Recognition of a bacterial thioredoxin by an antibody Fv

The binder covers a patch of an Ignavibacteriota thioredoxin where helices, loops and strands bring prolines and tryptophans close to positively charged side chains.

Target sequence: MKLTAIKDSEFEREVLNAGGLVIANLWAPWSRPSRIALSILEQIGDRHAADLKIVTVNVDKNEKTAKDFGVNKIPTLLFFEGGKLVDRAHGISSLKYLEARINLLISAPASPAMIPQFQSP

Starting Fv: VH: EVKLQESGPSLVKPSQTLSLTCSVTGDSITNQHWSWIRQFPGNRLEYMGFVLYDGTTGYNPSLKSRISITRDTSKNQYYLDLNSVTTEDTAVYYCANDRGDYWGQGTTVTVSS VL: DIELTQSPATLSVTPGNSVSISCRASQSLYPHDGIYMFFWYQQKSHESPRLLIKYASTLESGIPSRFSGSGSGTDFTLSINSVETEDLAVYFCQQAVSKNVTFGGGTKLEIK

Folding the sequences together gives this model.
Amino acid sequence: MKLTAIKDSEFEREVLNAGGLVIANLWAPWSRPSRIALSILEQIGDRHAADLKIVTVNVDKNEKTAKDFGVNKIPTLLFFEGGKLVDRAHGISSLKYLEARINLLISAPASPAMIPQFQSP
Amino acid sequence: EVKLQESGPSLVKPSQTLSLTCSVTGDSITNQHWSWIRQFPGNRLEYMGFVLYDGTTGYNPSLKSRISITRDTSKNQYYLDLNSVTTEDTAVYYCANDRGDYWGQGTTVTVSS
Amino acid sequence: DIELTQSPATLSVTPGNSVSISCRASQSLYPHDGIYMFFWYQQKSHESPRLLIKYASTLESGIPSRFSGSGSGTDFTLSINSVETEDLAVYFCQQAVSKNVTFGGGTKLEIK
């Protein structure tokens, strides 16, 4: 599944005003772990298309989003539910860990305190 | 200006472990991702693996059981260990940043009895 | 894994003529946000490789403008307009889409 690249100007519409669970992948083409995470997220998108929206933000082209969310290292995944940031992860995680985290967010109440935090590598 | 320099033995016997050091100057190794690449006689290049800014590693599947990449951030160095070498591991070994815009000079390693 | 096949293996050229080097991927490469993880390197005798082209078509800083890259899908090309004697080298393509990075077999550019 091809992931949708978005610009800073599209972030509010595509992420903050979207319903349900949205993952924003902040990445850069020069970053090997960013490219690996992109591949993993494409597989996850294929398996969860009905429950999950995934977008990408190239931080070389779109500096505002990284600044707005205090993203200092890439890749960083920002997890939004109903437009509200509910979790974040950085570094590479296995497909198993990412999918487990997503399944918890899909099935859990909309309270961050009830959702286990995964440690990225 | 980032500079990389490989060091280690030029001759290793079969079945031994090949150990190389890459010394990095001009930037902290915690600011980038780093790679090992080797070049066989006849010019063929093979990507061996990486170590990321946070210490996470990844390896070429053809080498996975034999390769280890580590680092020492206090010395600003990263390392290659290749176990159980054979004559087919004879090559020039390069360290490079993972973006590919800075490479070491390369060090020739011969595996021979 | 993605194999890269370069052709020709060797090119002989008179300085001032233009050449093209082909690299074919065993499966289609996916761009993301219009960006291919595909690269070209130059290696002169007794030197380490030097990055020429990143993202299939973007010239690396400090590389002469006579070098250019193009292509999509499975077919990628390095072009050298008006070859100079300093361009004598072996040229390699590389894909680095994910964890597994592969290089083409190389193309040796010789001066006639």

Each effect on binding described here, like each structure, comes from computation rather than experiment. Numbering is sequential along each chain. Binder residues are marked heavy-chain or light-chain; unmarked numbered residues belong to the target. Each variant is made from, and compared with, the incumbent, the best design so far.

The first variant pairs light-chain D33E and K99N. The original aspartate touches Ala5 and forms a salt bridge with Lys61; the lysine lies against Ile36. The predicted outcome is a loss. Glutamate touches Asn58 and exchanges the salt bridge for a backbone hydrogen bond, asparagine hydrogen-bonds to Arg32, and light-chain His32 loses its bond to Thr56. The longer acid may unsettle its loop, although either substitution could be responsible.

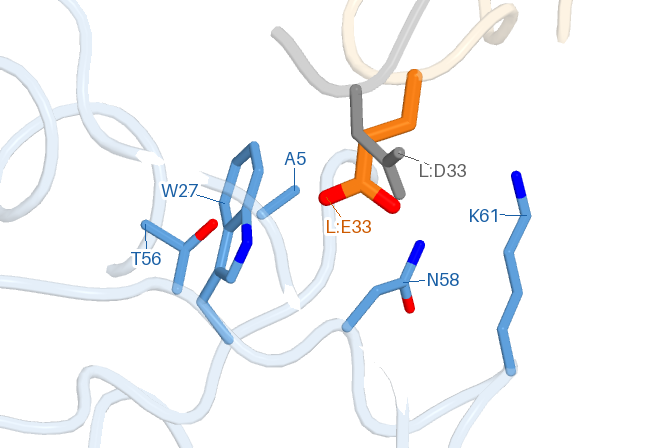
Light-chain D33E near Ala5, Asn58 and Lys61, with the old side chain gray, the new one orange and target residues blue. Throughout, dashed lines are the polar contacts of just the one model drawn; the text follows the consensus of the predictions, so the two can differ.

Heavy-chain L52Y and light-chain Y55R replace a leucine touching Pro33 and Ile92 and a tyrosine touching Pro29. Together they sharply reduce predicted affinity. No reliable pose emerges, so poor tolerance of bulk or charge at these nonpolar contacts remains a conjecture.

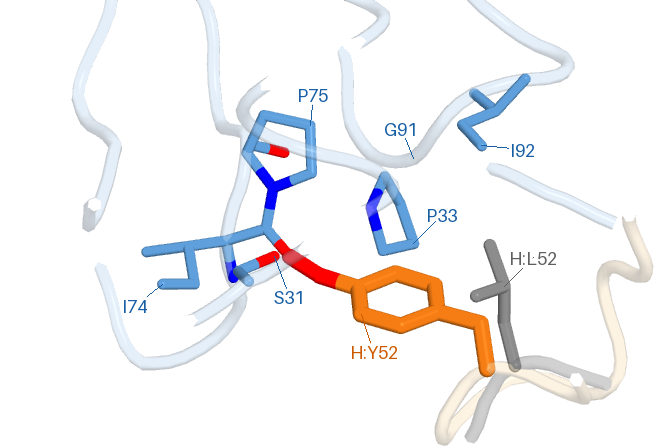
Heavy-chain L52Y near Pro33, Pro75 and Ile92.

Heavy-chain Y53D replaces a ring resting against Lys73. In short, binding is likely better, and this becomes the incumbent. Aspartate makes no persistent contact, so the contacts leave the gain unexplained, though longer-range attraction to Lys73 is plausible.

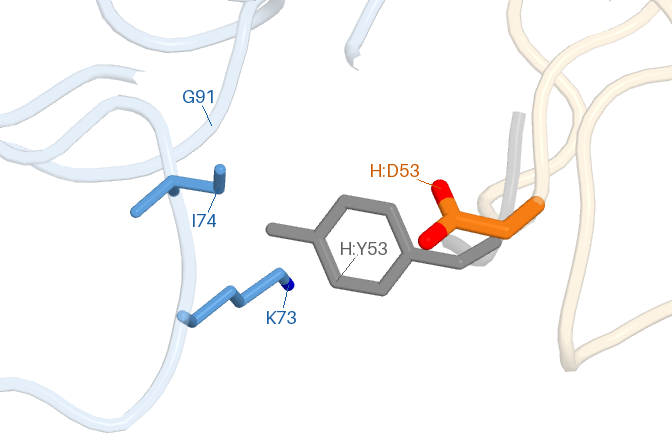
Heavy-chain Y53D near Lys73, Ile74 and Gly91.

Light-chain D33N neutralizes the aspartate that meets Ala5 and Lys61. The complex is expected to form far less readily, and its geometry becomes uncertain. Because asparagine nearly matches aspartate in size, the charge is probably what matters.

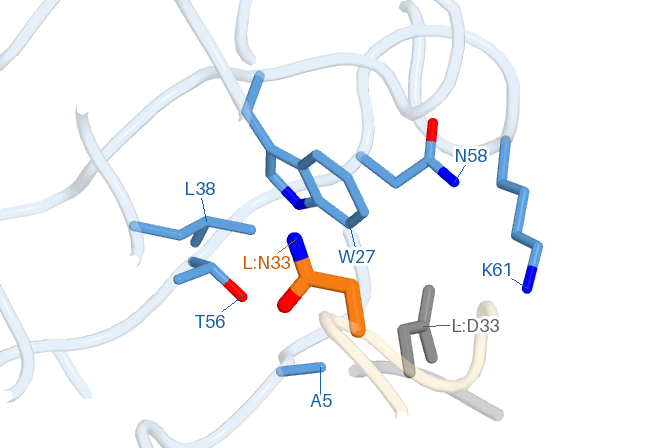
Light-chain D33N, overlaid on the earlier design's pose, near Ala5 and Lys61.

Heavy-chain H33S and light-chain D33E alter the histidine on Pro33 and the aspartate paired with Lys61. All told, the variant is predicted to bind more weakly. Serine only grazes Pro33, while glutamate keeps Ala5 but again forms no salt bridge. Neither effect is isolated, but that bridge seems to depend on length as well as charge.

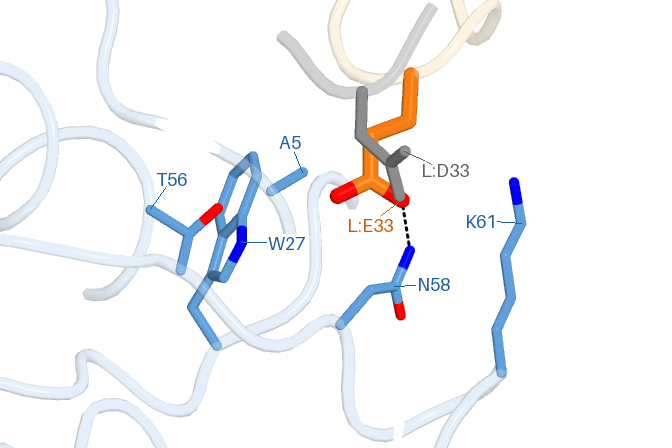
Light-chain D33E near Ala5, Trp27 and Lys61.

Light-chain P31E and A96S replace a proline with no lasting contact and an alanine with a backbone hydrogen bond to Arg35. The computed outcome is a gain, and both are carried forward. Glutamate pairs with Lys2, serine adds hydrogen bonds to Arg32 and Arg35, and light-chain Tyr30 bonds to Glu42. Any of these polar additions could contribute.

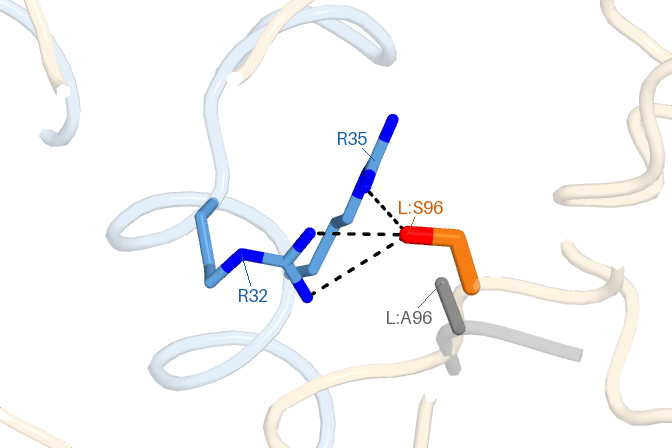
Light-chain A96S beside Arg32 and Arg35.

Heavy-chain R99P replaces an arginine lying against Trp30. The substitution reduces modelled affinity. Proline scarcely reaches Trp30, and packing is lost between heavy-chain Asp98 and Arg32, and between heavy-chain Leu52 and Ile92. Proline's constrained backbone may distort the surrounding interface.

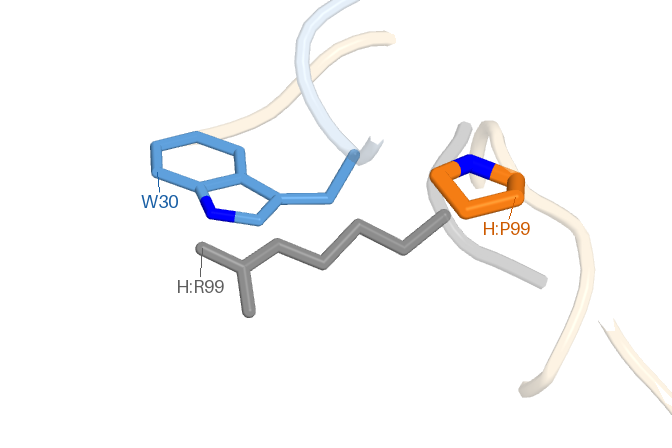
Heavy-chain R99P beside Trp30.

Light-chain I35L and S96K change an isoleucine on Trp27 and Pro29 and the serine bonded to Arg32 and Arg35. In brief, binding is likely much worse. Leucine preserves its predecessor's contacts, but lysine loses the hydrogen bonds. A long cation beside two target arginines is the likelier cause.

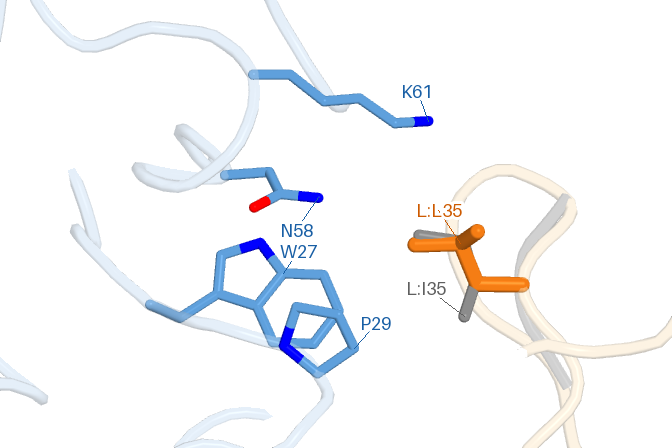
Light-chain I35L near Trp27 and Pro29.

Heavy-chain L52I and R99P alter the leucine on Pro33 and Ile92 and the arginine on Trp30. With both, the complex is predicted to form far less readily. The new residues retain these contacts, and isoleucine adds Arg32, but others disappear, including the backbone bond from light-chain Ser96 to Arg35. Local contacts explain little; isoleucine's branching might compound a distortion from proline.

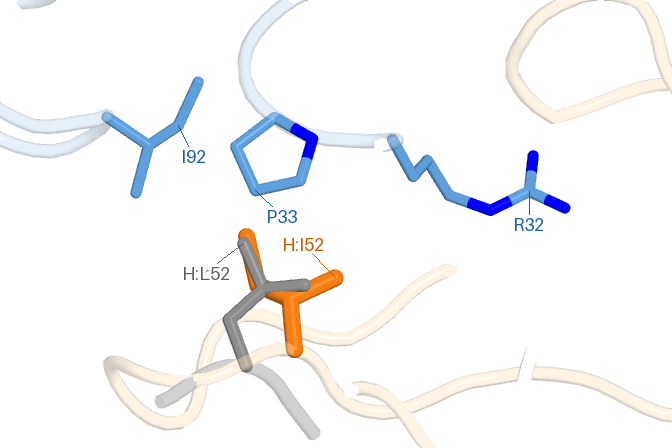
Heavy-chain L52I near Arg32, Pro33 and Ile92.

Heavy-chain R99A and light-chain E31L replace the arginine on Trp30 and the glutamate paired with Lys2. Overall, the variant is predicted to bind more strongly and becomes the incumbent. Alanine hardly meets Trp30, whereas leucine settles against Trp27, Arg35 and Leu38. Nonpolar burial there plausibly outweighs the lost salt bridge. Arg32 also gains hydrogen bonds with heavy-chain Tyr47 and the backbone of light-chain Lys99.

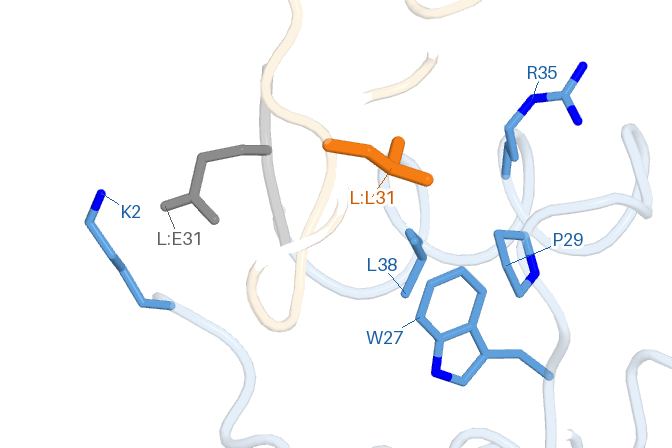
Light-chain E31L near Lys2, Trp27, Arg35 and Leu38.

Heavy-chain D53K and D98G replace two aspartates, the first now grazing Lys73, the second salt-bridged to Arg32. The predicted result is a large loss, with no dependable pose. Removing two acids and adding a base probably suits this cationic surface poorly.

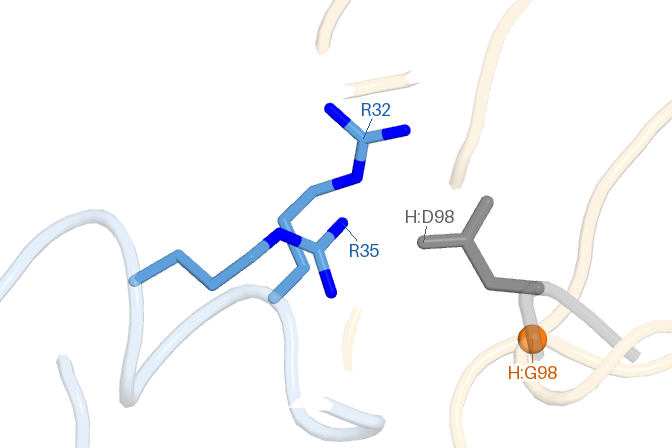
Heavy-chain D98G, overlaid on the earlier design's pose, near Arg32 and Arg35.

Heavy-chain D98Y and light-chain S96G replace the acid paired with Arg32 and a serine that now only brushes Arg35. The substitutions greatly reduce computed affinity. Tyrosine lies against Arg32 and hydrogen-bonds to it, but that arginine loses its salt bridge and both recently acquired hydrogen bonds. A neutral ring appears to be a poor replacement for the carboxylate.

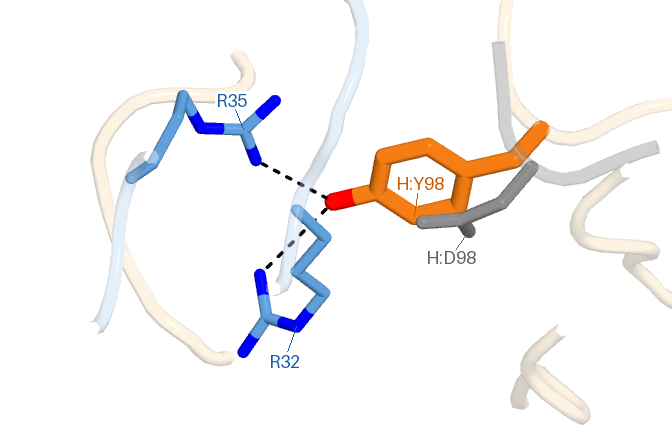
Heavy-chain D98Y beside Arg32 and Arg35.

Light-chain Y55L replaces a tyrosine that covers Pro29 and hydrogen-bonds to the Trp30 backbone. Binding is likely about the same, and the incumbent stays. Leucine keeps only the Pro29 contact, suggesting that the hydrogen bond adds little.

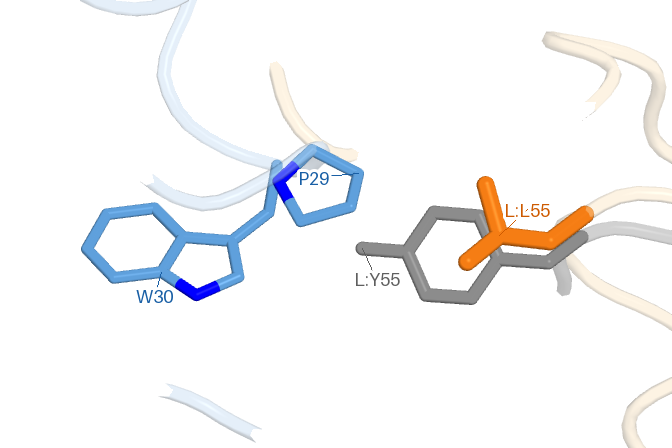
Light-chain Y55L beside Pro29 and Trp30.

Heavy-chain D54G and light-chain D33P replace one aspartate touching Ile92 and another engaging Ala5 and Lys61. The complex is expected to form much less readily. Glycine holds no steady contact, and proline merely skims Ala5. Losing both the salt bridge and the backbone bond to Lys61 probably contributes.

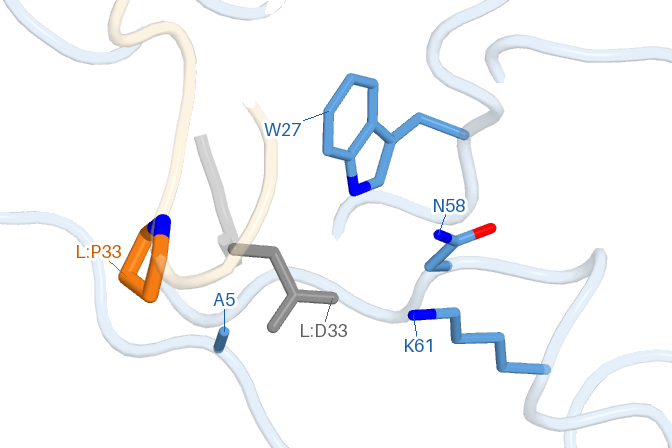
Light-chain D33P near Ala5, Asn58 and Lys61.

Heavy-chain D98Y and light-chain Y55I change the acid paired with Arg32 and the tyrosine on Pro29 and Trp30. Altogether, modelled binding is far weaker. The new tyrosine bonds to Arg32 and Arg35, while isoleucine loses hold of the target. Hydrogen bonds again seem unable to replace the charge pair, though uncovering Pro29 may also cost something.

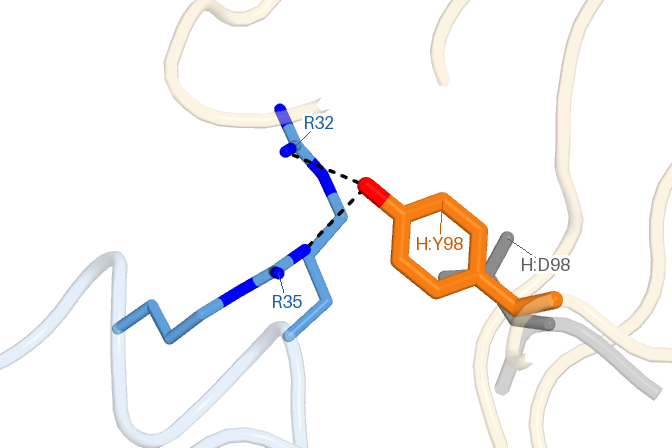
Heavy-chain D98Y with Arg32 and Arg35.

Heavy-chain L52R and light-chain S96N replace the leucine now against Arg32 and Pro33 and the serine brushing Arg35. The predicted outcome is a loss. The new arginine keeps only Pro33; asparagine bonds to Arg32, but light-chain Lys99 no longer does. Added positive charge near Arg32 may be unfavorable.

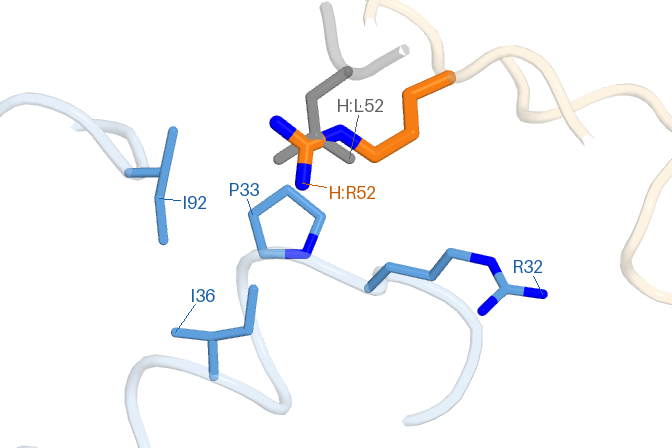
Heavy-chain L52R near Arg32, Pro33, Ile36 and Ile92.

The best design overall carries heavy-chain Y53D and R99A with light-chain P31L, reached through glutamate, and A96S. Its interface is modelled with confidence, and it is predicted to bind far better than the starting Fv.

Final Fv: VH: EVKLQESGPSLVKPSQTLSLTCSVTGDSITNQHWSWIRQFPGNRLEYMGFVLDDGTTGYNPSLKSRISITRDTSKNQYYLDLNSVTTEDTAVYYCANDAGDYWGQGTTVTVSS VL: DIELTQSPATLSVTPGNSVSISCRASQSLYLHDGIYMFFWYQQKSHESPRLLIKYASTLESGIPSRFSGSGSGTDFTLSINSVETEDLAVYFCQQSVSKNVTFGGGTKLEIK

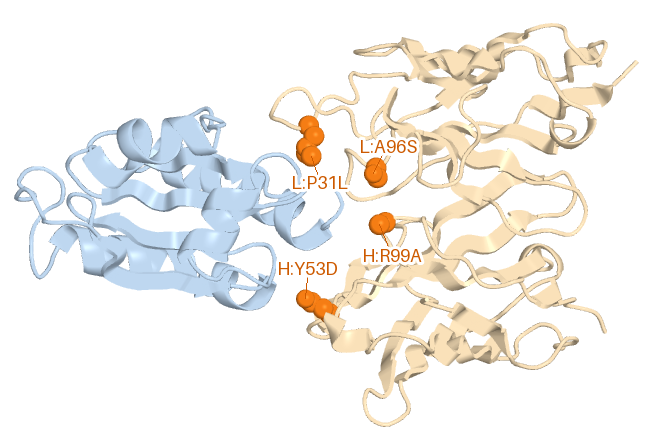
The final complex, with the target pale blue, the binder pale orange and side chains that differ from the start as orange spheres.

The predictions favor a binder with two well-placed aspartates: heavy-chain Asp98 against Arg32 and light-chain Asp33 against Lys61. Around them they favor nonpolar packing, with light-chain Leu31 on Trp27 and Leu38, heavy-chain Leu52 on Pro33, and tyrosine or leucine at light-chain position 55 over Pro29. Aspartate is preferred to tyrosine at heavy-chain position 53, near Lys73. Small residues appear to suit light-chain position 96 and heavy-chain position 99, although neither retained substitution is tested alone. The predictions argue against neutralizing either anchoring aspartate, lengthening the one at Lys61, adding positive charge near Arg32 and Arg35, and placing proline at heavy-chain position 99.